# Design review: a nanobody against a Weeksellaceae DUF6759 domain-containing protein

Target sequence: MKKYLFLTAAASLLSSCNMMNYGVYNRFPKYPSYPGNNNTSVTNTEQEYNELMKTYKPETEAVLNDLLNSTNPNALNTSLVVKNESSCNMVLTVSGNNGFKRIPIGTGKVGYAMLRKGIYTLSANVCRKVYRETMNVNTSQQITLSN

Starting nanobody: QVQLVESGGALVQPGGSLRLSCAASGFTSRIISMRWYRQAPGKEREWVAAISISYGSTYYEDSVKGRFTISRDDARNTVYLQMNSLKPEDTAVYYCAAVVSLSDDPDDVINWLRHWGQGTQVTVSS

The predicted pose of the binder on its target:
């Protein structure tokens, strides 16, 4: 996807009044959710989502700046972008030695966070299924969760 | 067609001030951020300042904090860069950029397109 977007942007520069840059397009790796022994109910997740949304401040502009301008390999922080393609609201828990966040993400919406680089376990109940993944976040991470 | 037109670049002495303007027109997609970049001779274009349209928040690269101020007028389609205490190192072509979302959701920034202006030359020299 990124290679095709750059090729398209180069062609578009010849046909426009201004130079254009194309961003990262929404073709993120999809991660499966598995039925598991976790008995967390959809009602519990919806309650957590609603409580978090009362005070949640999305980091959307900080993530946009990271996506547009991050060229410093020595930067201590990077971005996490998570698309919720499930039919349920979710709470993504991001937990590691370098930080902890709970990110409420509505159905069809995108969650944005800045993280210190490091190893994290990401987990969520995706409707009645469980997502859990451990990853080394040393560059921007962009993922899609579905049911 | 979309246009970004910068103006206000000039030759100034060290310690002087300039105000750059960028007028945006012809945009049919939502602008989510207006930004300034600069490119010194022989160097890559680098980010200088940004303003979030949704939140009004301003952001600056470290070397210009406290000297440069980005702002927009009440009409919302013109952005300014007030540059004070100018140094020879600030010599560059300054570019305005508009970032539009390709989504109807005002909080969706993962699908974006960045448009550039033609640039305005700033030269800081004795």
């Amino acid at each position: 996807m990124k290679k095709y977007l750059f090729l398209t942007a180069a062609a578009s520069l010849l046909s426009s009044c201004n130079m254009m840059n194309y961003g990262v397009y929404n073709r993120f790796p999809k991660y499966p959710s598995y039925p598991g022994n976790n008995n967390t109910s959809v009602t519990n997740t919806e309650q957590e989502y609603n409580e978090l949304m009362k005070t949640y401040k999305p980091e959307t502009e900080a993530v946009l700046n990271d996506l547009l301008n991050s060229t410093n390999p020595n930067a201590l922080n990077t971005s996490l972008v998570v698309k919720n393609e499930s039919s349920c609201n979710m709470v993504l828990t991001v937990s590691g030695n370098n930080g902890f966040k709970r990110i409420p993400i509505g159905t069809g919406k995108v969650g944005y966070a800045m993280l210190r680089k490091g190893i994290y376990t990401l987990s969520a109940n995706v409707c009645r299924k469980v997502y859990r993944e451990t990853m080394n976040v040393n560059t921007s991470q962009q993922i899609t969760l579905s049911n | 067609q979309v246009q970004l037109v910068e103006s206000g670049g000039a030759l100034v002495q060290p310690g002087g001030s300039l105000r750059l303007s960028c007028a945006a027109s012809g945009f049919t997609s939502r602008i989510i951020s207006m930004r300034w970049y600069r490119q010194a001779p022989g160097k890559e274009r680098e980010w200088v300042a940004a303003i979030s349209i949704s939140y009004g928040s301003t952001y600056y690269e470290d070397s210009v904090k406290g000297r440069f101020t980005i702002s927009r007028d009440d009409a919302r389609n013109t952005v300014y860069l007030q540059m004070n205490s100018l140094k020879p190192e600030d010599t560059a072509v300054y570019y305005c950029a508009a970032v539009v979302s390709l989504s109807d959701d005002p909080d969706d920034v993962i699908n974006w397109l960045r448009h550039w202006g033609q640039g305005t030359q700033v030269t800081v020299s004795s």

The target site combines a helical face from Thr60 to Leu68, the loop just after it, another loop from Met20 to Phe28, and strand residues Val81, Lys109 and Tyr112. The nanobody's CDR1, CDR2 and framework meet the helix and its end, while CDR3 reaches across to the strands and the Met20 loop.

Numbering is sequential along each chain, not by an antibody scheme, and residues below belong to the binder unless assigned to the target. Every structure and effect described here comes from computational prediction, not measurement. Each design modifies the incumbent, the best sequence so far.

## CDR3 along the strands and loop

Design 1 carries p.Ile110Tyr/p.Asn111Val/p.His115Phe, and predicted affinity decreases. In the starting nanobody, Ile110 rests against target Phe28, Val81 and Val110, Asn111 hydrogen-bonds to the backbone of target Asn26, and His115 lies on target Met20. The variant cannot be placed reliably. Tyrosine may crowd the hydrophobic patch, and valine has no hydrogen-bonding side chain, but the effects cannot be separated.

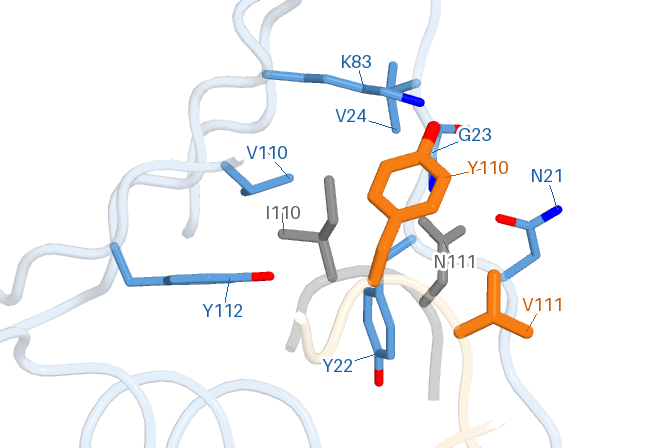
Replacements p.Ile110Tyr/p.Asn111Val, with old side chains gray, new ones orange, and target residues including Val24, Val110 and Tyr112 blue. Throughout, dashed lines are the polar contacts of just the one model drawn; the description keeps to bonds found in a majority of the models.

With p.Val109Trp/p.Arg114Asn, design 2 also lowers predicted affinity, so the start remains the incumbent. Val109 sits among target Thr60, Leu64 and Tyr112, where helix meets strand, and Arg114 bonds to target Asn21 through both backbone and side chain. No dependable pose emerges for the variant, possibly because tryptophan is too large for that junction.

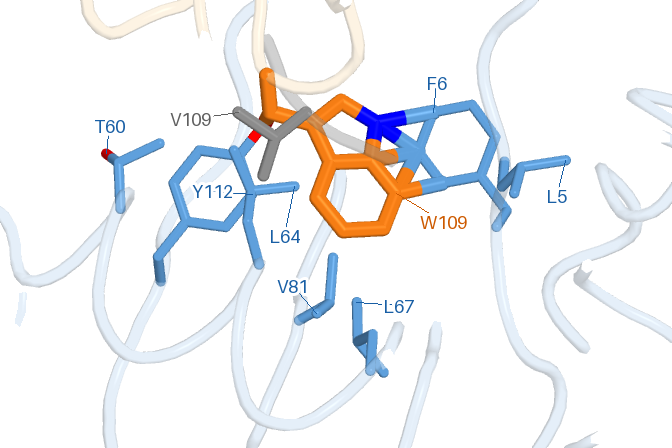
Replacement p.Val109Trp beside target Thr60, Leu64, Leu67 and Tyr112.

## The helical face and its neighboring loop

Design 3 introduces p.Ile32Leu/p.Ser52Phe/p.Arg114Ile, and predicted affinity increases greatly. Ser52 touches only target Glu61, whereas Phe52 extends over Leu64 and Asn65 on the same helix. Leu32 keeps the contact with target Leu64. Ile114 loses arginine's side-chain hydrogen bond to target Asn21 but retains the backbone pairing and packing. Nearby, Tyr55 and Ser57 gain hydrogen bonds to target Glu61, and Tyr59 to the backbone of target Ala62.

Broader coverage of the helix by the phenyl ring is a plausible cause, although no replacement is tested alone. All three carry forward in the new incumbent.

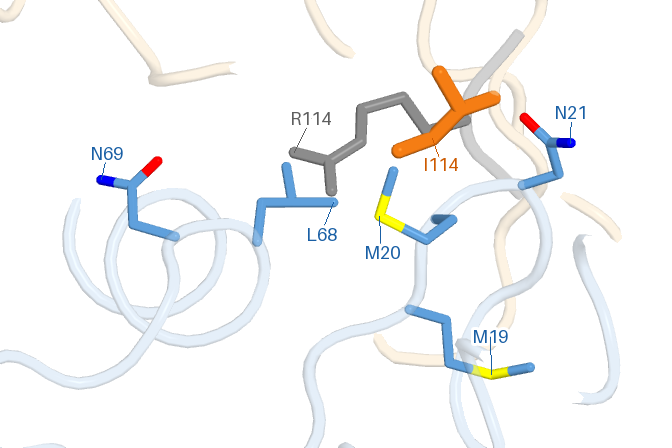
Replacement p.Arg114Ile among target Met20, Asn21, Leu68 and Asn69.

In design 4, p.Leu32Glu/p.Phe52Arg/p.Gly56Pro brings a large decrease in predicted affinity. Leu32 and Phe52 both cover target Leu64 in the incumbent, while Gly56 only grazes target Glu61. The variant's placement is uncertain. Charged groups probably suit that leucine poorly, and proline may restrict the shape of CDR2.

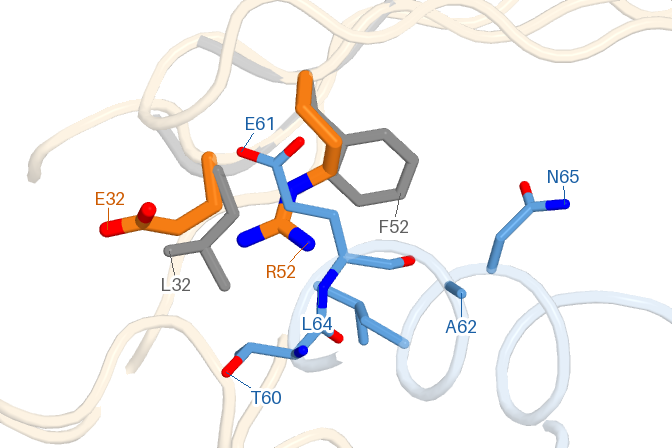
Replacements p.Phe52Arg/p.Leu32Glu laid onto the incumbent's pose, near target Glu61, Leu64 and Asn65.

Design 5 combines p.Leu32Tyr/p.Trp112Thr/p.Ile114Arg, and predicted affinity decreases. Trp112 bridges the target's loop (Met19, Tyr22, Gly23) and helix (Leu64, Leu68), also pairing backbones with target Gly23. Thr112 holds no lasting contact, and the binder shifts. Tyr32 still meets target Leu64, while Arg114 leaves target Asn21 for the backbone of target Leu68. Losing the indole bridge is the likeliest cost.

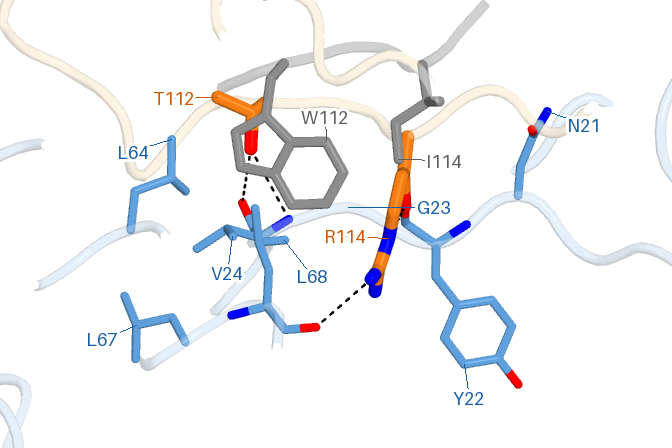
Replacements p.Trp112Thr/p.Ile114Arg with target Asn21, Tyr22, Gly23, Leu64 and Leu68.

## The strand edge

Design 6, p.Tyr55Phe/p.Asp108Leu/p.Val109Ile, leaves predicted affinity about the same. Phe55 preserves the packing and backbone hydrogen bond with target Glu61, suggesting that the hydroxyl is dispensable. Leu108 is as peripheral as the aspartate, and Ile109 reproduces valine's contacts with target Thr60, Leu64 and Tyr112. None is carried forward.

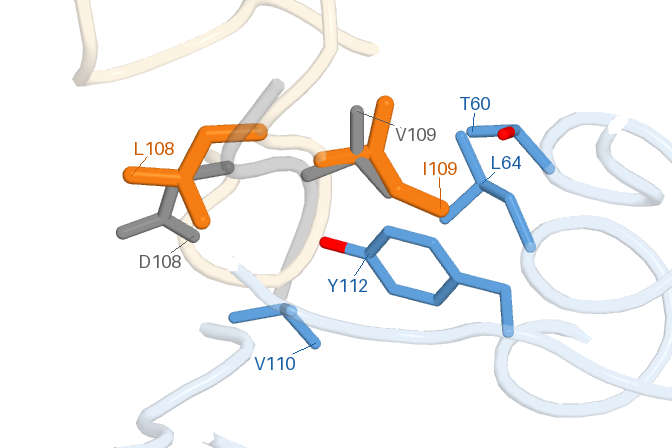
Replacements p.Val109Ile/p.Asp108Leu beside target Thr60, Leu64, Val110 and Tyr112.

For p.Asp105Thr/p.Ile114Leu, design 7, predicted affinity is essentially unchanged, and the incumbent stays. Leu114 engages target Asn21 as isoleucine does. The pose moves, and the salt bridges from Asp105 and Asp107 to target Lys109 disappear. These ion pairs may add little, or new packing of Ile110 against target Tyr25 may compensate.

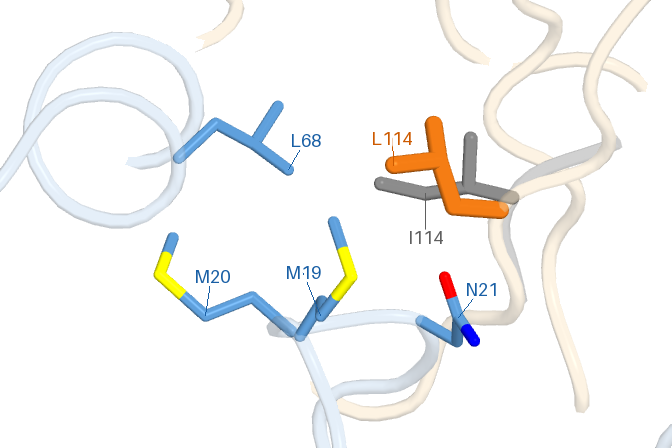
Replacement p.Ile114Leu with target Met19, Met20, Asn21 and Leu68.

## The helix from Glu61 to Leu68

Design 8 makes p.Phe52Tyr/p.Tyr59Asp/p.Val99Trp, and predicted affinity decreases sharply. In the incumbent, Phe52 and Tyr59 both lie against target Asn65, and Val99 meets target Leu68. Without a trustworthy pose for the variant, explanations are tentative: aspartate may repel target Glu61, and tryptophan may overfill valine's space.

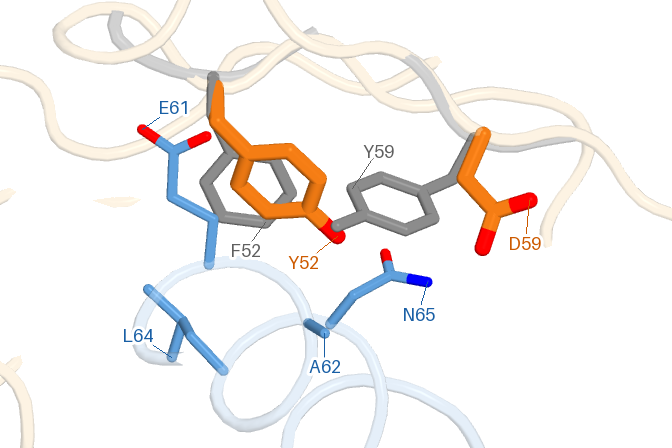
Replacements p.Phe52Tyr/p.Tyr59Asp laid onto the incumbent's pose, beside target Glu61, Ala62, Leu64 and Asn65.

With p.Arg35Tyr/p.Phe52His/p.Tyr55Trp, design 9 shows another large decrease in predicted affinity. Arg35 hydrogen-bonds to target Asn65 and Asn69 while lying along target Leu68, a role that a rigid tyrosine is unlikely to copy. Histidine makes position 52 more polar, and tryptophan adds bulk beside target Glu61. The variant has no well-defined pose to show which matters most.

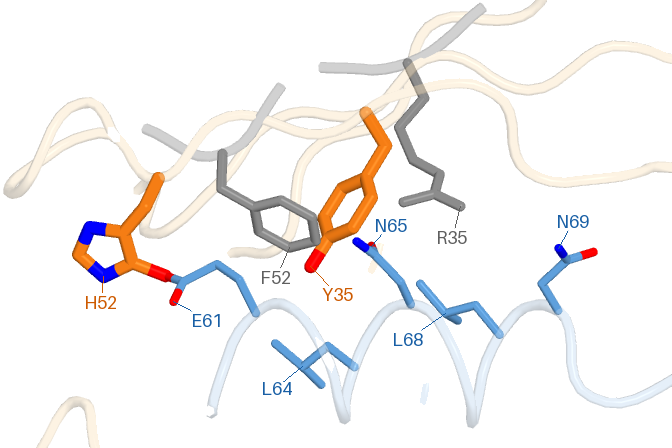
Replacements p.Arg35Tyr/p.Phe52His along target Glu61, Leu64, Asn65, Leu68 and Asn69.

## CDR2 and CDR3 across the helix and loop

Design 10 carries p.Tyr59Thr/p.Ile110Leu/p.Trp112Leu, and predicted affinity falls steeply. Leu110 still reaches target Phe28 and Val81, but Thr59 has no stable partner, and Leu112 meets only target Met20 instead of spanning loop and helix. As the binder shifts, Leu32 leaves target Leu64 and Phe52 leaves target Asn65. Hydrophobicity alone seems insufficient at position 112, although the lost ring at 59 may also contribute.

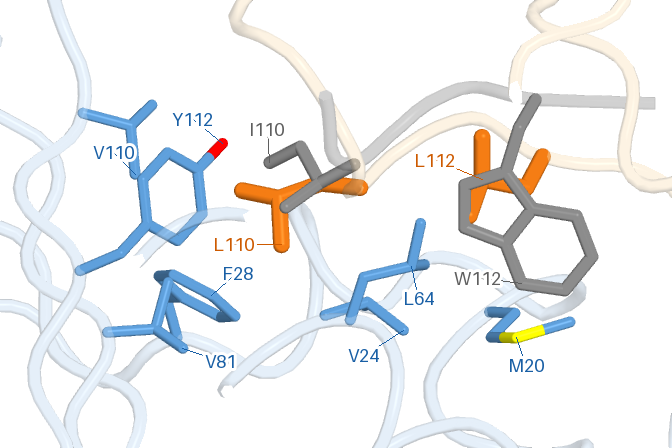
Replacements p.Ile110Leu/p.Trp112Leu among target Met20, Phe28, Leu64 and Val81.

In design 11, p.Phe52Ser/p.Ser57Gly/p.Tyr59Phe decreases predicted affinity. Ser52 retains target Glu61 but no longer reaches target Leu64 or Asn65. Gly57 gives up the hydrogen bond to target Glu61, and Phe59 stays on the helix without bonding to target Ala62. The result is consistent with a contribution from Phe52, though polar contacts are lost alongside its packing.

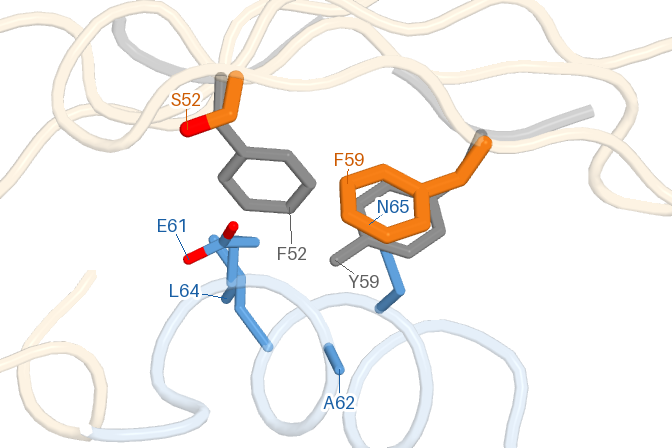
Replacements p.Tyr59Phe/p.Phe52Ser beside target Glu61, Ala62, Leu64 and Asn65.

Design 12 pairs p.Tyr59Thr/p.Leu113Ser, and predicted affinity declines. Thr59 only brushes target Asn65, where tyrosine covers both that residue and target Ala62. Phe52 also loses target Asn65, suggesting that Tyr59 helps seat CDR2. Ser113 remains against target Tyr22, though it offers the ring less nonpolar surface than leucine.

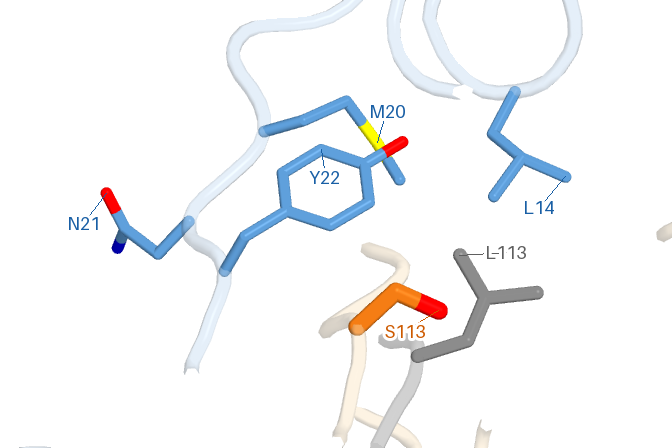
Replacement p.Leu113Ser near target Met20, Asn21 and Tyr22.

With p.Leu32Ile/p.Tyr55Asp/p.Trp112Val in design 13, predicted affinity decreases. The binder moves, and none of the new residues keeps a persistent contact. Phe52 slips off target Leu64 and Asn65, although Arg35 gains a salt bridge to target Glu61. A small residue at 112 again appears unable to span loop and helix, and Asp55 may be repelled by that same glutamate.

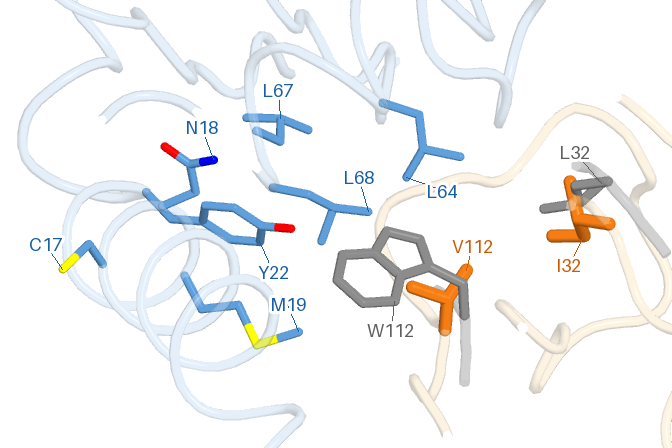
Replacements p.Trp112Val/p.Leu32Ile with target Met19, Tyr22, Leu64, Leu67 and Leu68.

Design 14 carries p.Tyr55Ser/p.Leu113Lys, and predicted affinity increases greatly. Ser55 trades tyrosine's packing and backbone bond for a side-chain hydrogen bond to target Glu61. Lys113 keeps the packing against target Tyr22 and adds a hydrogen bond, as suits a long carbon chain with a polar tip.

Elsewhere, Tyr59 switches from target Ala62 to target Glu61, which Ser57 releases. Framework Tyr37 gains a hydrogen bond to the backbone of target Leu68, and the Trp47 backbone bonds to target Ser70. The benefit could come from either replacement or from this wider adjustment. Both are kept in the new incumbent.

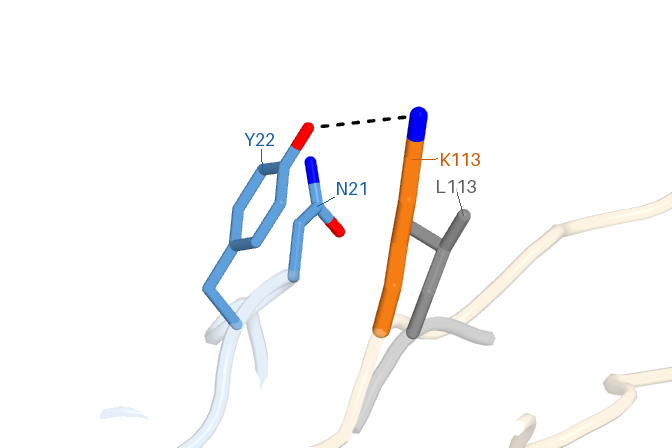
Replacement p.Leu113Lys beside target Asn21 and Tyr22.

Design 15 applies p.Val99Glu/p.Ile114Leu, giving a large decrease in predicted affinity, and neither is kept. Val99 touches target Leu68, whereas Glu99 lies against both target Leu64 and Leu68. Leu114 retains the backbone pairing with target Asn21 but loses the packing there. Trp47 also loses its bond to target Ser70, and Trp112 leaves target Leu67. Since Leu114 is tolerated in design 7, albeit in another background, a carboxylate against leucines is the more probable cause.

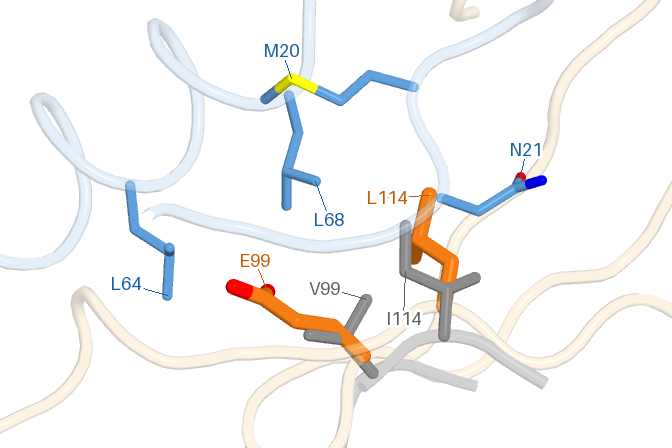
Replacements p.Ile114Leu/p.Val99Glu among target Met20, Asn21, Leu64 and Leu68.

## The whole interface

Design 14 ranks best overall, with a confidently modelled interface and far higher predicted affinity than the start, from which it differs by p.Ile32Leu/p.Ser52Phe/p.Tyr55Ser/p.Leu113Lys/p.Arg114Ile.

Its sequence: QVQLVESGGALVQPGGSLRLSCAASGFTSRILSMRWYRQAPGKEREWVAAIFISSGSTYYEDSVKGRFTISRDDARNTVYLQMNSLKPEDTAVYYCAAVVSLSDDPDDVINWKIHWGQGTQVTVSS

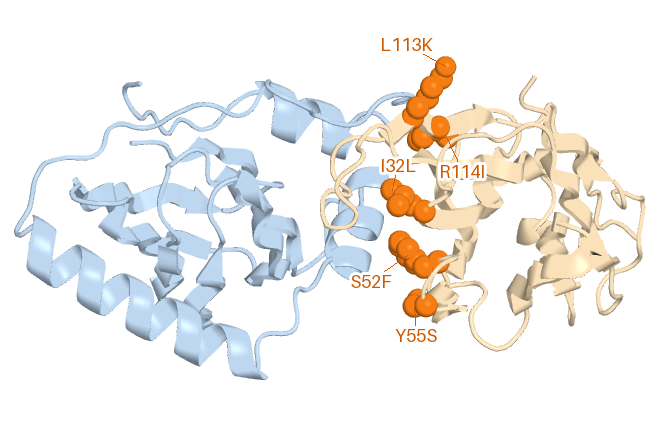
The final complex, with the target pale blue, the binder pale orange and side chains that differ from the start as orange spheres.

The predictions favor nonpolar cover over target Leu64 and Leu68: phenylalanine at 52, aliphatic residues at 32, 99 and 114, valine or isoleucine at 109, and Trp112 linking helix to loop. Ile110 extends this packing to target Phe28 and Val81.

Around that core, they favor hydrogen-bond donors: Ser55 and Tyr59 toward target Glu61, Arg35 toward target Asn65 and Asn69, and Lys113 toward target Tyr22. CDR3 pairs backbones with target Asn21 and Gly23 in the best designs, while its salt bridges to target Lys109 appear more expendable.

The predictions disfavor charge against the helix leucines, acids near target Glu61, smaller residues at 59 or 112, and large aromatics at 99, 109 or 110. Because every design changes several residues, each positional preference remains an inference.